# Editing a nanobody against a DksA/TraR zinc finger protein

The site on this Terrabacteria group protein, which contains a DksA/TraR C4-type zinc finger domain, posed a problem of mixed chemistry. Aliphatic and aromatic side chains lay among many charged ones, mostly acidic, so a binder had to cover nonpolar surface without stripping water from charges it could not pair. Every structure and binding effect described here came from computation, and none was measured.

Target sequence: MEATKISELRRALEQRQTEIQAEVDRMGDEIRSIGQDQGDEKGSLGNHFAEDGTNVTEAERLSTIGDDLREVLAQIEGAIGRLDDGTYGACQRCGKPINPERLEAFPYVAYDIDCQTILERENALRAGR

Starting nanobody: QVQLQESGGGLVQAGGSLRLSCAASGNTLLINAMGWYRQAPGKERELVASIAFDARIKYADSVKGRFTISRDNAKNTVYLQMNSLKPEDTAVYYCAALSSPNYPADPWDDIEDLYWGQGTQVTVSS

The predicted pose of the binder on its target:
């Protein structure tokens, strides 16, 4: 891969990383705002965490979305590392080239479709699903 | 969260056409597949058409050649062009979206992981 192409991909990945980090920060602000609504008064530990089930459920939803976004941030860091070490575009499980359309849509994926299927099946078995 | 808004349903005569639209809003950064399911009264919800954002498209056998799914990436919107409609196409049509940090090989296998619209009625009269 040419040095100019590597630099362009790195810059695109870093731009995406910035977008996702901004959304993670926004979700964190929303979660803190929900906590302040529940704890209108200062101070009491514990008593405010479960008093409004709707607010707790919303905070849990936002936290789950935030966890997913942080997982994508980790994938982007991995893809940048693969650009640096010359392994970008190879499936990290089987070593075969990842389909170009898949990389064009999702430049930070680490696995081809077949290996993604295997990993999903393995994760489902570990979770008892 | 992801919200899905369908439009374009209605009453049409057999042989006619309809075009459904579904716009996704909210936390759409991780949407990587969208599609259409349908449910007729007394039946289970079934996949009609789907498009993964890496260009994979899937159709139910009963609609191949008649329905076409397409996507507008800039708007997080998918369309279902339904031609040569038959009375057996009568159903509530639901938009579905997968939002995931991973790009699953088959986003259609586990409907628990999908976001759903409220549905739009399509009625095909004979």
């Amino acid at each position: 891969m040419e040095a100019t192409k590597i630099s362009e991909l790195r810059r695109a990945l870093e731009q995406r990383q910035t977008e996702i980090q901004a959304e993670v920060d926004r979700m964190g602000d929303e979660i803190r705002s929900i906590g302040q609504d529940q704890g209108d008064e200062k101070g009491s530990l514990g008593n405010h965490f479960a008093e409004d089930g709707t607010n707790v459920t919303e905070a849990e939803r936002l936290s789950t979305i935030g966890d997913d976004l942080r997982e994508v941030l980790a994938q982007i860091e991995g893809a940048i590392g693969r650009l640096d070490d010359g392994t970008y575009g190879a499936c990290q499980r089987c070593g075969k080239p990842i389909n170009p359309e898949r990389l064009e849509a999702f430049p930070y994926v680490a696995y081809d479709i077949d290996c993604q299927t295997i990993l999903e099946r393995e994760n489902a078995l570990r979770a008892g699903r | 969260q992801v919200q899905l808004q369908e439009s374009g349903g209605g009453l049409v005569q057999a042989g006619g056409s309809l075009r459904l639209s579904c716009a996704a809003s909210g936390n759409t950064l991780l949407i990587n597949a969208m599609g259409w399911y349908r449910q007729a009264p007394g039946k289970e919800r079934e996949l009609v058409a789907s498009i993964a954002f890496d260009a994979r498209i899937k159709y139910a056998d009963s609609v191949k050649g008649r329905f076409t799914i397409s996507r507008d990436n800039a708007k997080n919107t998918v369309y279902l062009q339904m031609n040569s409609l038959k009375p057996e196409d009568t159903a509530v049509y639901y938009c579905a979206a997968l939002s995931s940090p991973n790009y699953p090989a088959d986003p259609w296998d586990d409907i628990e992981d999908l976001y759903w619209g409220q549905g739009t009625q399509v009625t095909v009269s004979s």

Residues are numbered sequentially along each chain, without an antibody scheme. Each variant was made from the running best, initially the starting nanobody, and compared with it.

## 1. Positions 30 and 53

Changing L to R at position 30 in CDR1 and F to Y at position 53 in CDR2 made the modelled interaction far weaker. Binder L30 had rested against target D68, L69 and V72, and binder F53 against target F106. The variant could not be placed reliably. Putting a charge against the partly nonpolar helix face may have been costly, but that effect could not be separated from the new hydroxyl at position 53.

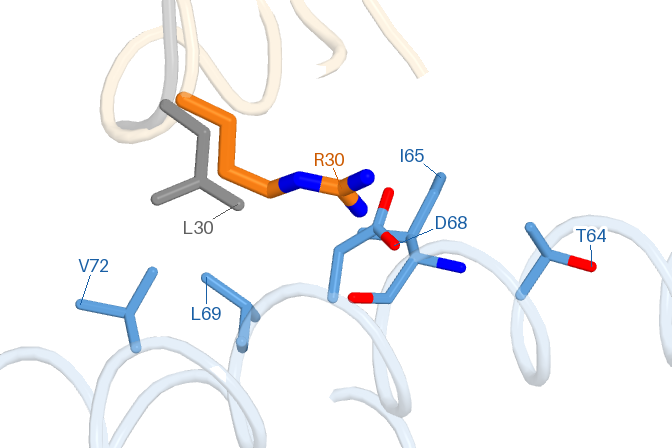
L to R at position 30, overlaid on the earlier pose, with the old side chain gray, the new one orange and target T64, I65, D68, L69 and V72 blue. In every panel, a dashed line is a polar contact in that particular model; a bond that most other predictions lack is treated as absent in the text.

## 2. Position 56

The variant with R to E at position 56 in CDR2 was predicted to bind worse. Binder R56 had sat near target R102, so reversing its charge could in principle have turned repulsion into attraction. No dependable pose emerged to support such a pairing.

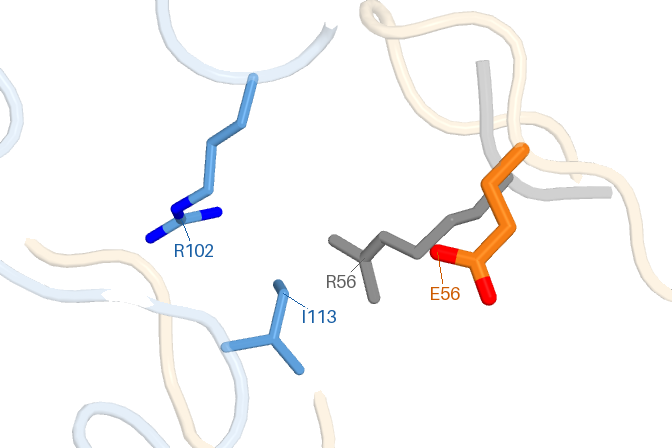
R to E at position 56, overlaid on the earlier pose beside target R102 and I113.

## 3. Position 56

An edit of R to G at position 56 was inferior by the score. Glycine removed the positive charge near target R102 without adding a negative one, and the binding geometry became uncertain. A more flexible loop was one possible cause.

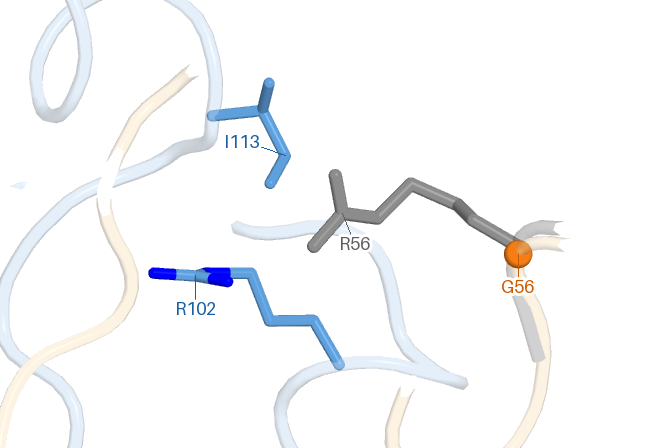
R to G at position 56, superimposed on the earlier pose near target R102 and I113.

## 4. Position 56

With R to P at position 56, the nanobody was expected to be a weaker binder. Proline also removed the charge near target R102, while restricting the backbone, and again the pose was unreliable. Relieving that repulsion was evidently not enough, and the contacts did not explain why all three replacements lost ground.

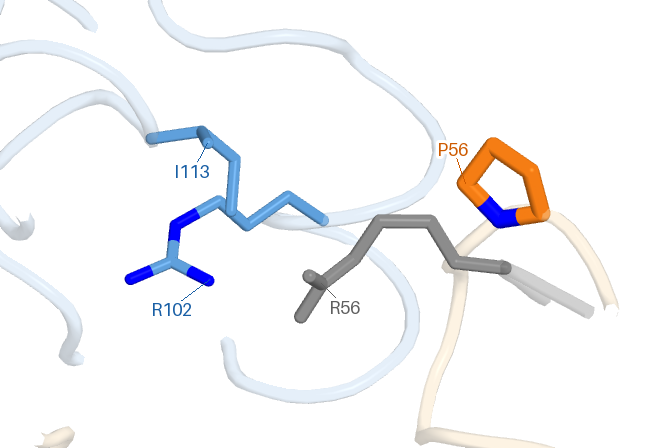
R to P at position 56, laid onto the earlier pose with target R102 and I113.

## 5. Positions 53 and 104

Combining F to M at position 53 with P to A at position 104 in CDR3 left predicted binding about the same. Binder M53 lay against target F106 as the phenylalanine had, suggesting that a flexible nonpolar chain could serve there. Binder P104 had grazed target Q116 and E120, and alanine made similarly faint contact with these and with I113 and T117. The backbone hydrogen bond from binder L29 to target R16 was lost. Neither edit was kept.

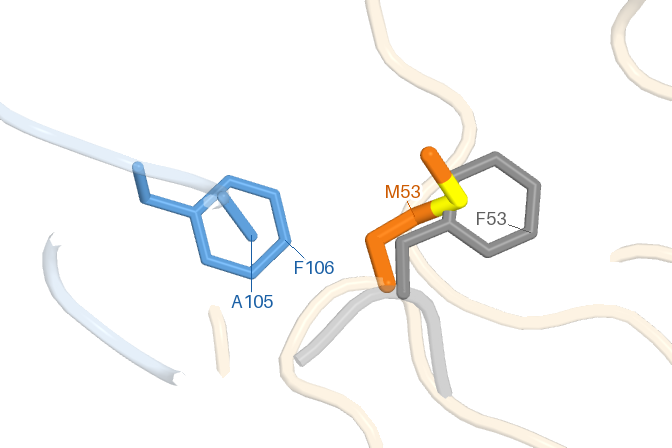
F to M at position 53, with target A105 and F106.

## 6. Position 27

The modelled interaction was essentially unchanged by N to A at position 27 in CDR1. Asparagine had hydrogen-bonded to target R26 and leaned on I65, whereas alanine only brushed target E23 and M27. The original contacts seemed to contribute little, as often happens when water competes for a hydrogen bond. The edit was not carried forward.

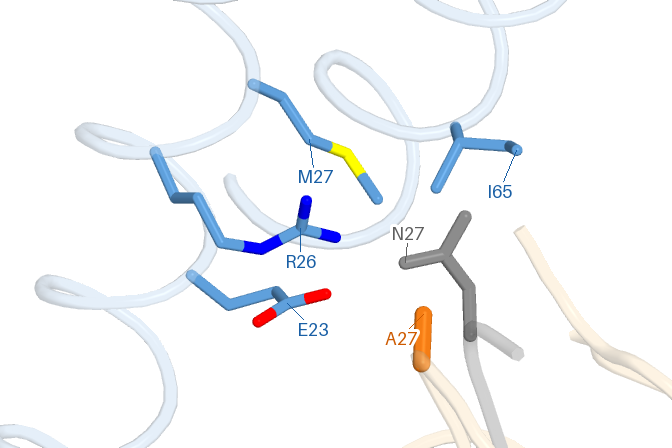
N to A at position 27, with target E23, R26, M27 and I65.

## 7. Position 30

On its own, L to Q at position 30 gave a variant predicted to bind worse. Leucine had covered target D68, L69 and V72, while the glutamine variant had no trustworthy placement. Because glutamine is similar in size but polar, this single edit suggested that the patch favored a nonpolar partner.

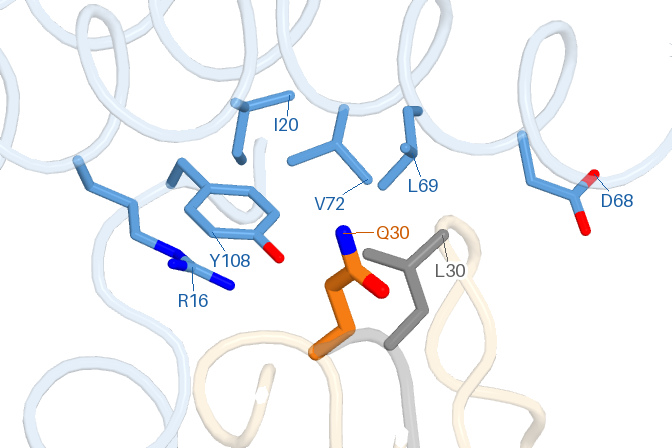
L to Q at position 30, with target R16, I20, D68, L69, V72 and Y108.

## 8. Positions 30 and 103

The pairing of L to F at position 30 with Y to S at position 103 in CDR3 was inferior by the score. Binder Y103 had nestled against target F106, Y108 and V109, with a hydrogen bond to Y108 and a backbone hydrogen bond to R102. Serine was probably too small to replace that ring, whereas phenylalanine kept position 30 nonpolar. With two edits and an uncertain pose, neither could be blamed alone.

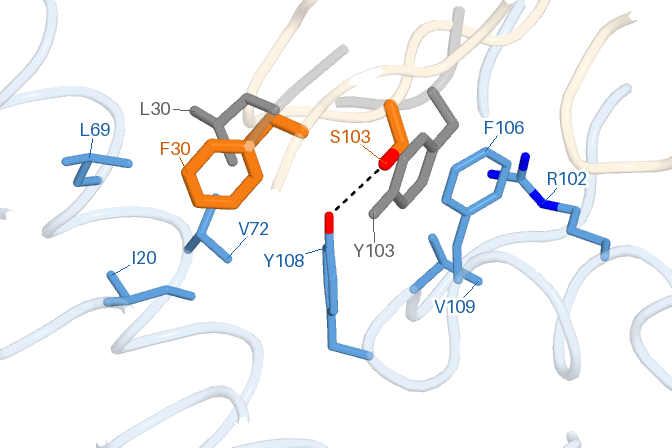
Y to S at position 103 and L to F at position 30, with target I20, L69, V72, R102, F106, Y108 and V109.

## 9. Positions 29 and 102

A much weaker binder was expected after L to D at position 29 in CDR1 and N to V at position 102 in CDR3. Binder L29 had contacted target E23 and L69 and made a backbone hydrogen bond to R16, while binder N102 had only skimmed target E71, Q75 and Q116. The new contacts could not be established. A carboxylate beside target E23, in place of nonpolar packing, was a plausible cause, though valine may have contributed.

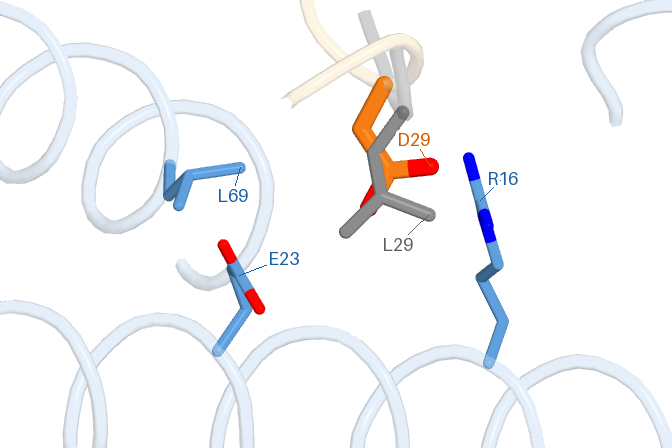
L to D at position 29, overlaid on the earlier pose with target R16, E23 and L69.

## 10. Positions 27 and 29

The modelled interaction got weaker with N to R at position 27 and L to D at position 29. The edits replaced the binder's partners for target R26 and I65 and for target E23 and L69, and no reliable pose resulted. Both variants carrying D29 had now lost ground, consistent with an acid being unwelcome there, although neither tested it alone.

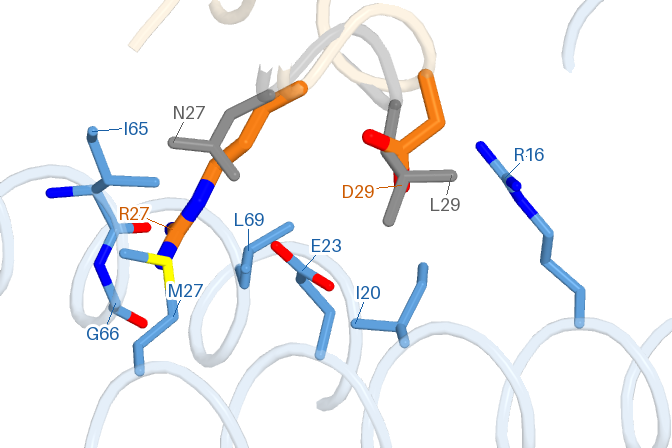
N to R at position 27 and L to D at position 29, laid onto the earlier pose with target R16, I20, E23, M27, I65, G66 and L69.

## 11. Positions 30 and 102

With L to I at position 30 and N to K at position 102, the nanobody was predicted to bind worse. Isoleucine branches closer to the backbone than leucine and may have fitted target L69 and V72 less well. Lysine might have paired with target E71, which the asparagine had grazed, but the geometry was too uncertain to check either idea.

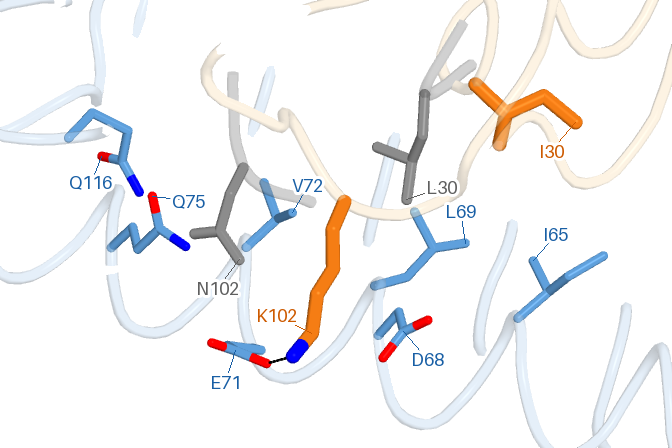
L to I at position 30 and N to K at position 102, with target I65, D68, L69, E71, V72, Q75 and Q116.

## 12. Positions 53 and 105

The variant carrying F to R at position 53 and A to V at position 105 in CDR3 was inferior by the score. Binder F53 had touched target F106, and binder A105 had sat against target T117 with a backbone hydrogen bond to E120. Either the new charge or the extra bulk could have interfered, and there was no credible pose to distinguish them. The starting nanobody remained the running best.

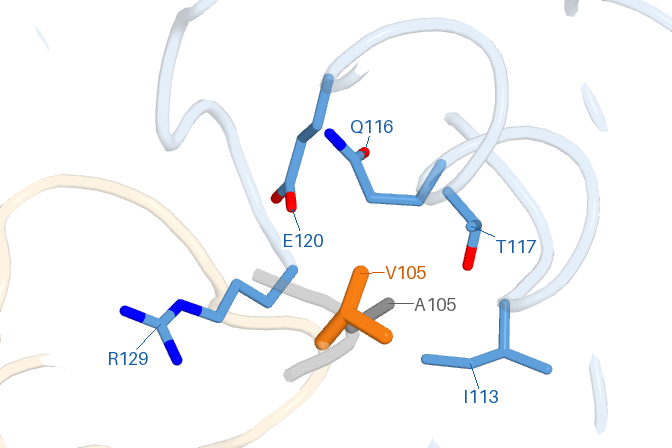
A to V at position 105, with target I113, Q116, T117, E120 and R129.

## 13. Positions 101 and 105

Two CDR3 edits, P to L at position 101 and A to G at position 105, made the modelled interaction stronger. Binder L101 kept proline's contacts with target D68 and E71 and reached V72, but gave up a backbone hydrogen bond to Q75. Binder G105 lost alanine's contacts with target T117 and E120 and only brushed I113.

The whole pose shifted. Binder N32 exchanged packing against target F106 for hydrogen bonds to target Y108 and the backbone of target A105. Binder L29 gained contact with target E19 but lost its bond to R16, and binder L30 left target V72. A more flexible CDR3 may have let the nanobody resettle, though neither edit was isolated. Both entered the running best.

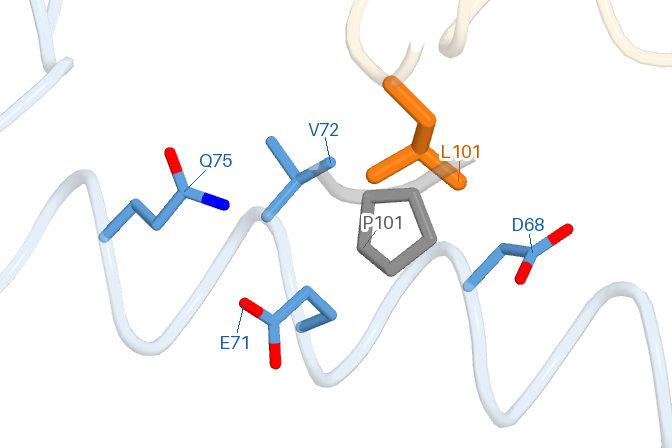
P to L at position 101, with target D68, E71, V72 and Q75.

## 14. Position 104

After P to N at position 104, the variant was predicted to bind better. In the shifted pose proline had lain against target F106, whereas asparagine made only glancing contact with target I113, Q116 and E120.

The gains appeared elsewhere. Binder L98 met target A105, binder Y103 hydrogen-bonded to target E71, and binder S100 traded its hydrogen bond to target Y108 for a backbone one. Releasing proline's constraint probably helped neighboring residues settle. This variant became the running best.

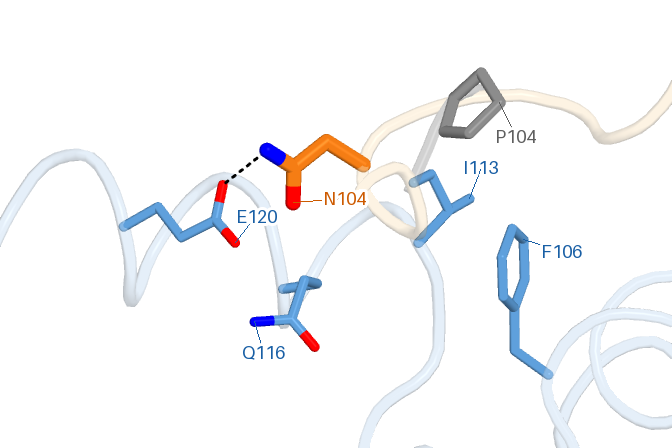
P to N at position 104, with target F106, I113, Q116 and E120.

## 15. Positions 32 and 100

Together, N to R at position 32 in CDR1 and S to D at position 100 in CDR3 were far inferior by the score. Binder D100 kept the backbone hydrogen bond to target Y108 and added another hydrogen bond to it, packing against V72 and Y108, and a salt bridge with R16. Binder R32 still bonded to the backbone of target A105 and touched F106, but it lost asparagine's contacts with Y108 and put a positive charge near R16.

Binder L29 regained its backbone bond to target R16 while binder I31 lost its own, and binder F53 came away from target A12 and L13. Disruption around target R16 may have outweighed the new contacts. Neither edit was kept.

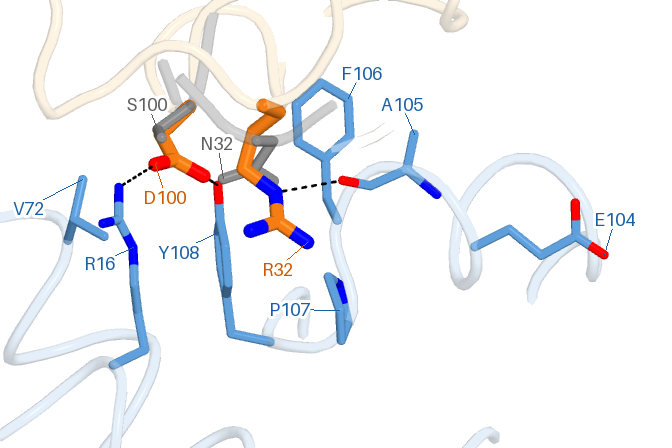
N to R at position 32 and S to D at position 100, with target R16, V72, E104, A105, F106, P107 and Y108.

## 16. Positions 30 and 56

A stronger binder was expected from L to F at position 30 with R to S at position 56. Binder F30 retained leucine's contacts with target D68 and L69 and extended to I65. Binder R56 had by now formed a salt bridge with target E104, which serine gave up while staying in contact. Binder A52 and D54 closed in on target E104, and binder F53 made a backbone-to-backbone hydrogen bond with it, while binder L101 lost contact with target E71.

The larger ring may have covered the helix better, or the smaller serine may have let CDR2 approach. Phenylalanine at position 30 had also appeared in variant 8, but with a different partner edit and before the pose shifted. Both edits were kept.

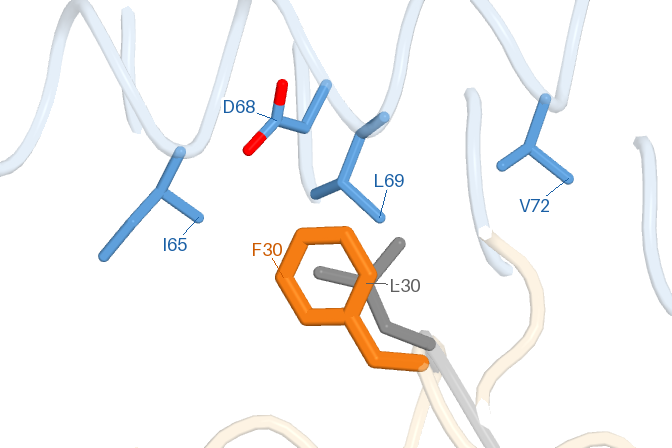
L to F at position 30, with target I65, D68, L69 and V72.

## The overall best design

Variant 16 was the overall best and was predicted to bind far better than the start. It carried L to F at position 30, R to S at position 56, P to L at position 101, P to N at position 104 and A to G at position 105, and its interface was modelled with confidence.

Final sequence: QVQLQESGGGLVQAGGSLRLSCAASGNTLFINAMGWYRQAPGKERELVASIAFDASIKYADSVKGRFTISRDNAKNTVYLQMNSLKPEDTAVYYCAALSSLNYNGDPWDDIEDLYWGQGTQVTVSS

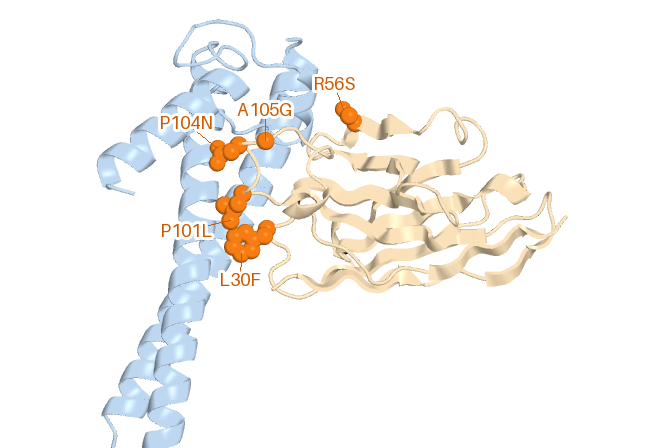
The final complex, with the target pale blue, the binder pale orange and the side chains that differ from the start as orange spheres.

## What this target wants from a binder

The predictions favored nonpolar side chains against the target's helices. Binder L29 covered target E19, I20 and E23, binder F30 covered target I65, D68 and L69, and binder L101 covered target D68 and V72. Binder F53 lay against target A12, L13, R16 and P107.

Around the target loop from F106 to V109, they favored aromatic packing and neutral hydrogen-bonding groups. Binder Y103 rested on target F106 and V109, and binder N32 and S100 bonded to target Y108. Nearby, CDR2 carried a small serine at position 56 and met target E104 backbone to backbone, while binder K58 formed salt bridges with target E101 and E104. In CDR3, asparagine was preferred to proline at position 104, the only retained edit tested alone.

The predictions argued against glutamine at binder position 30 and, in the starting pose, against glutamate, glycine or proline at 56. Paired edits gave less direct warnings against aspartate at 29, arginine at 30, 32 or 53, and loss of the ring at 103. A new salt bridge was no guarantee of stronger predicted binding when the surrounding contacts suffered.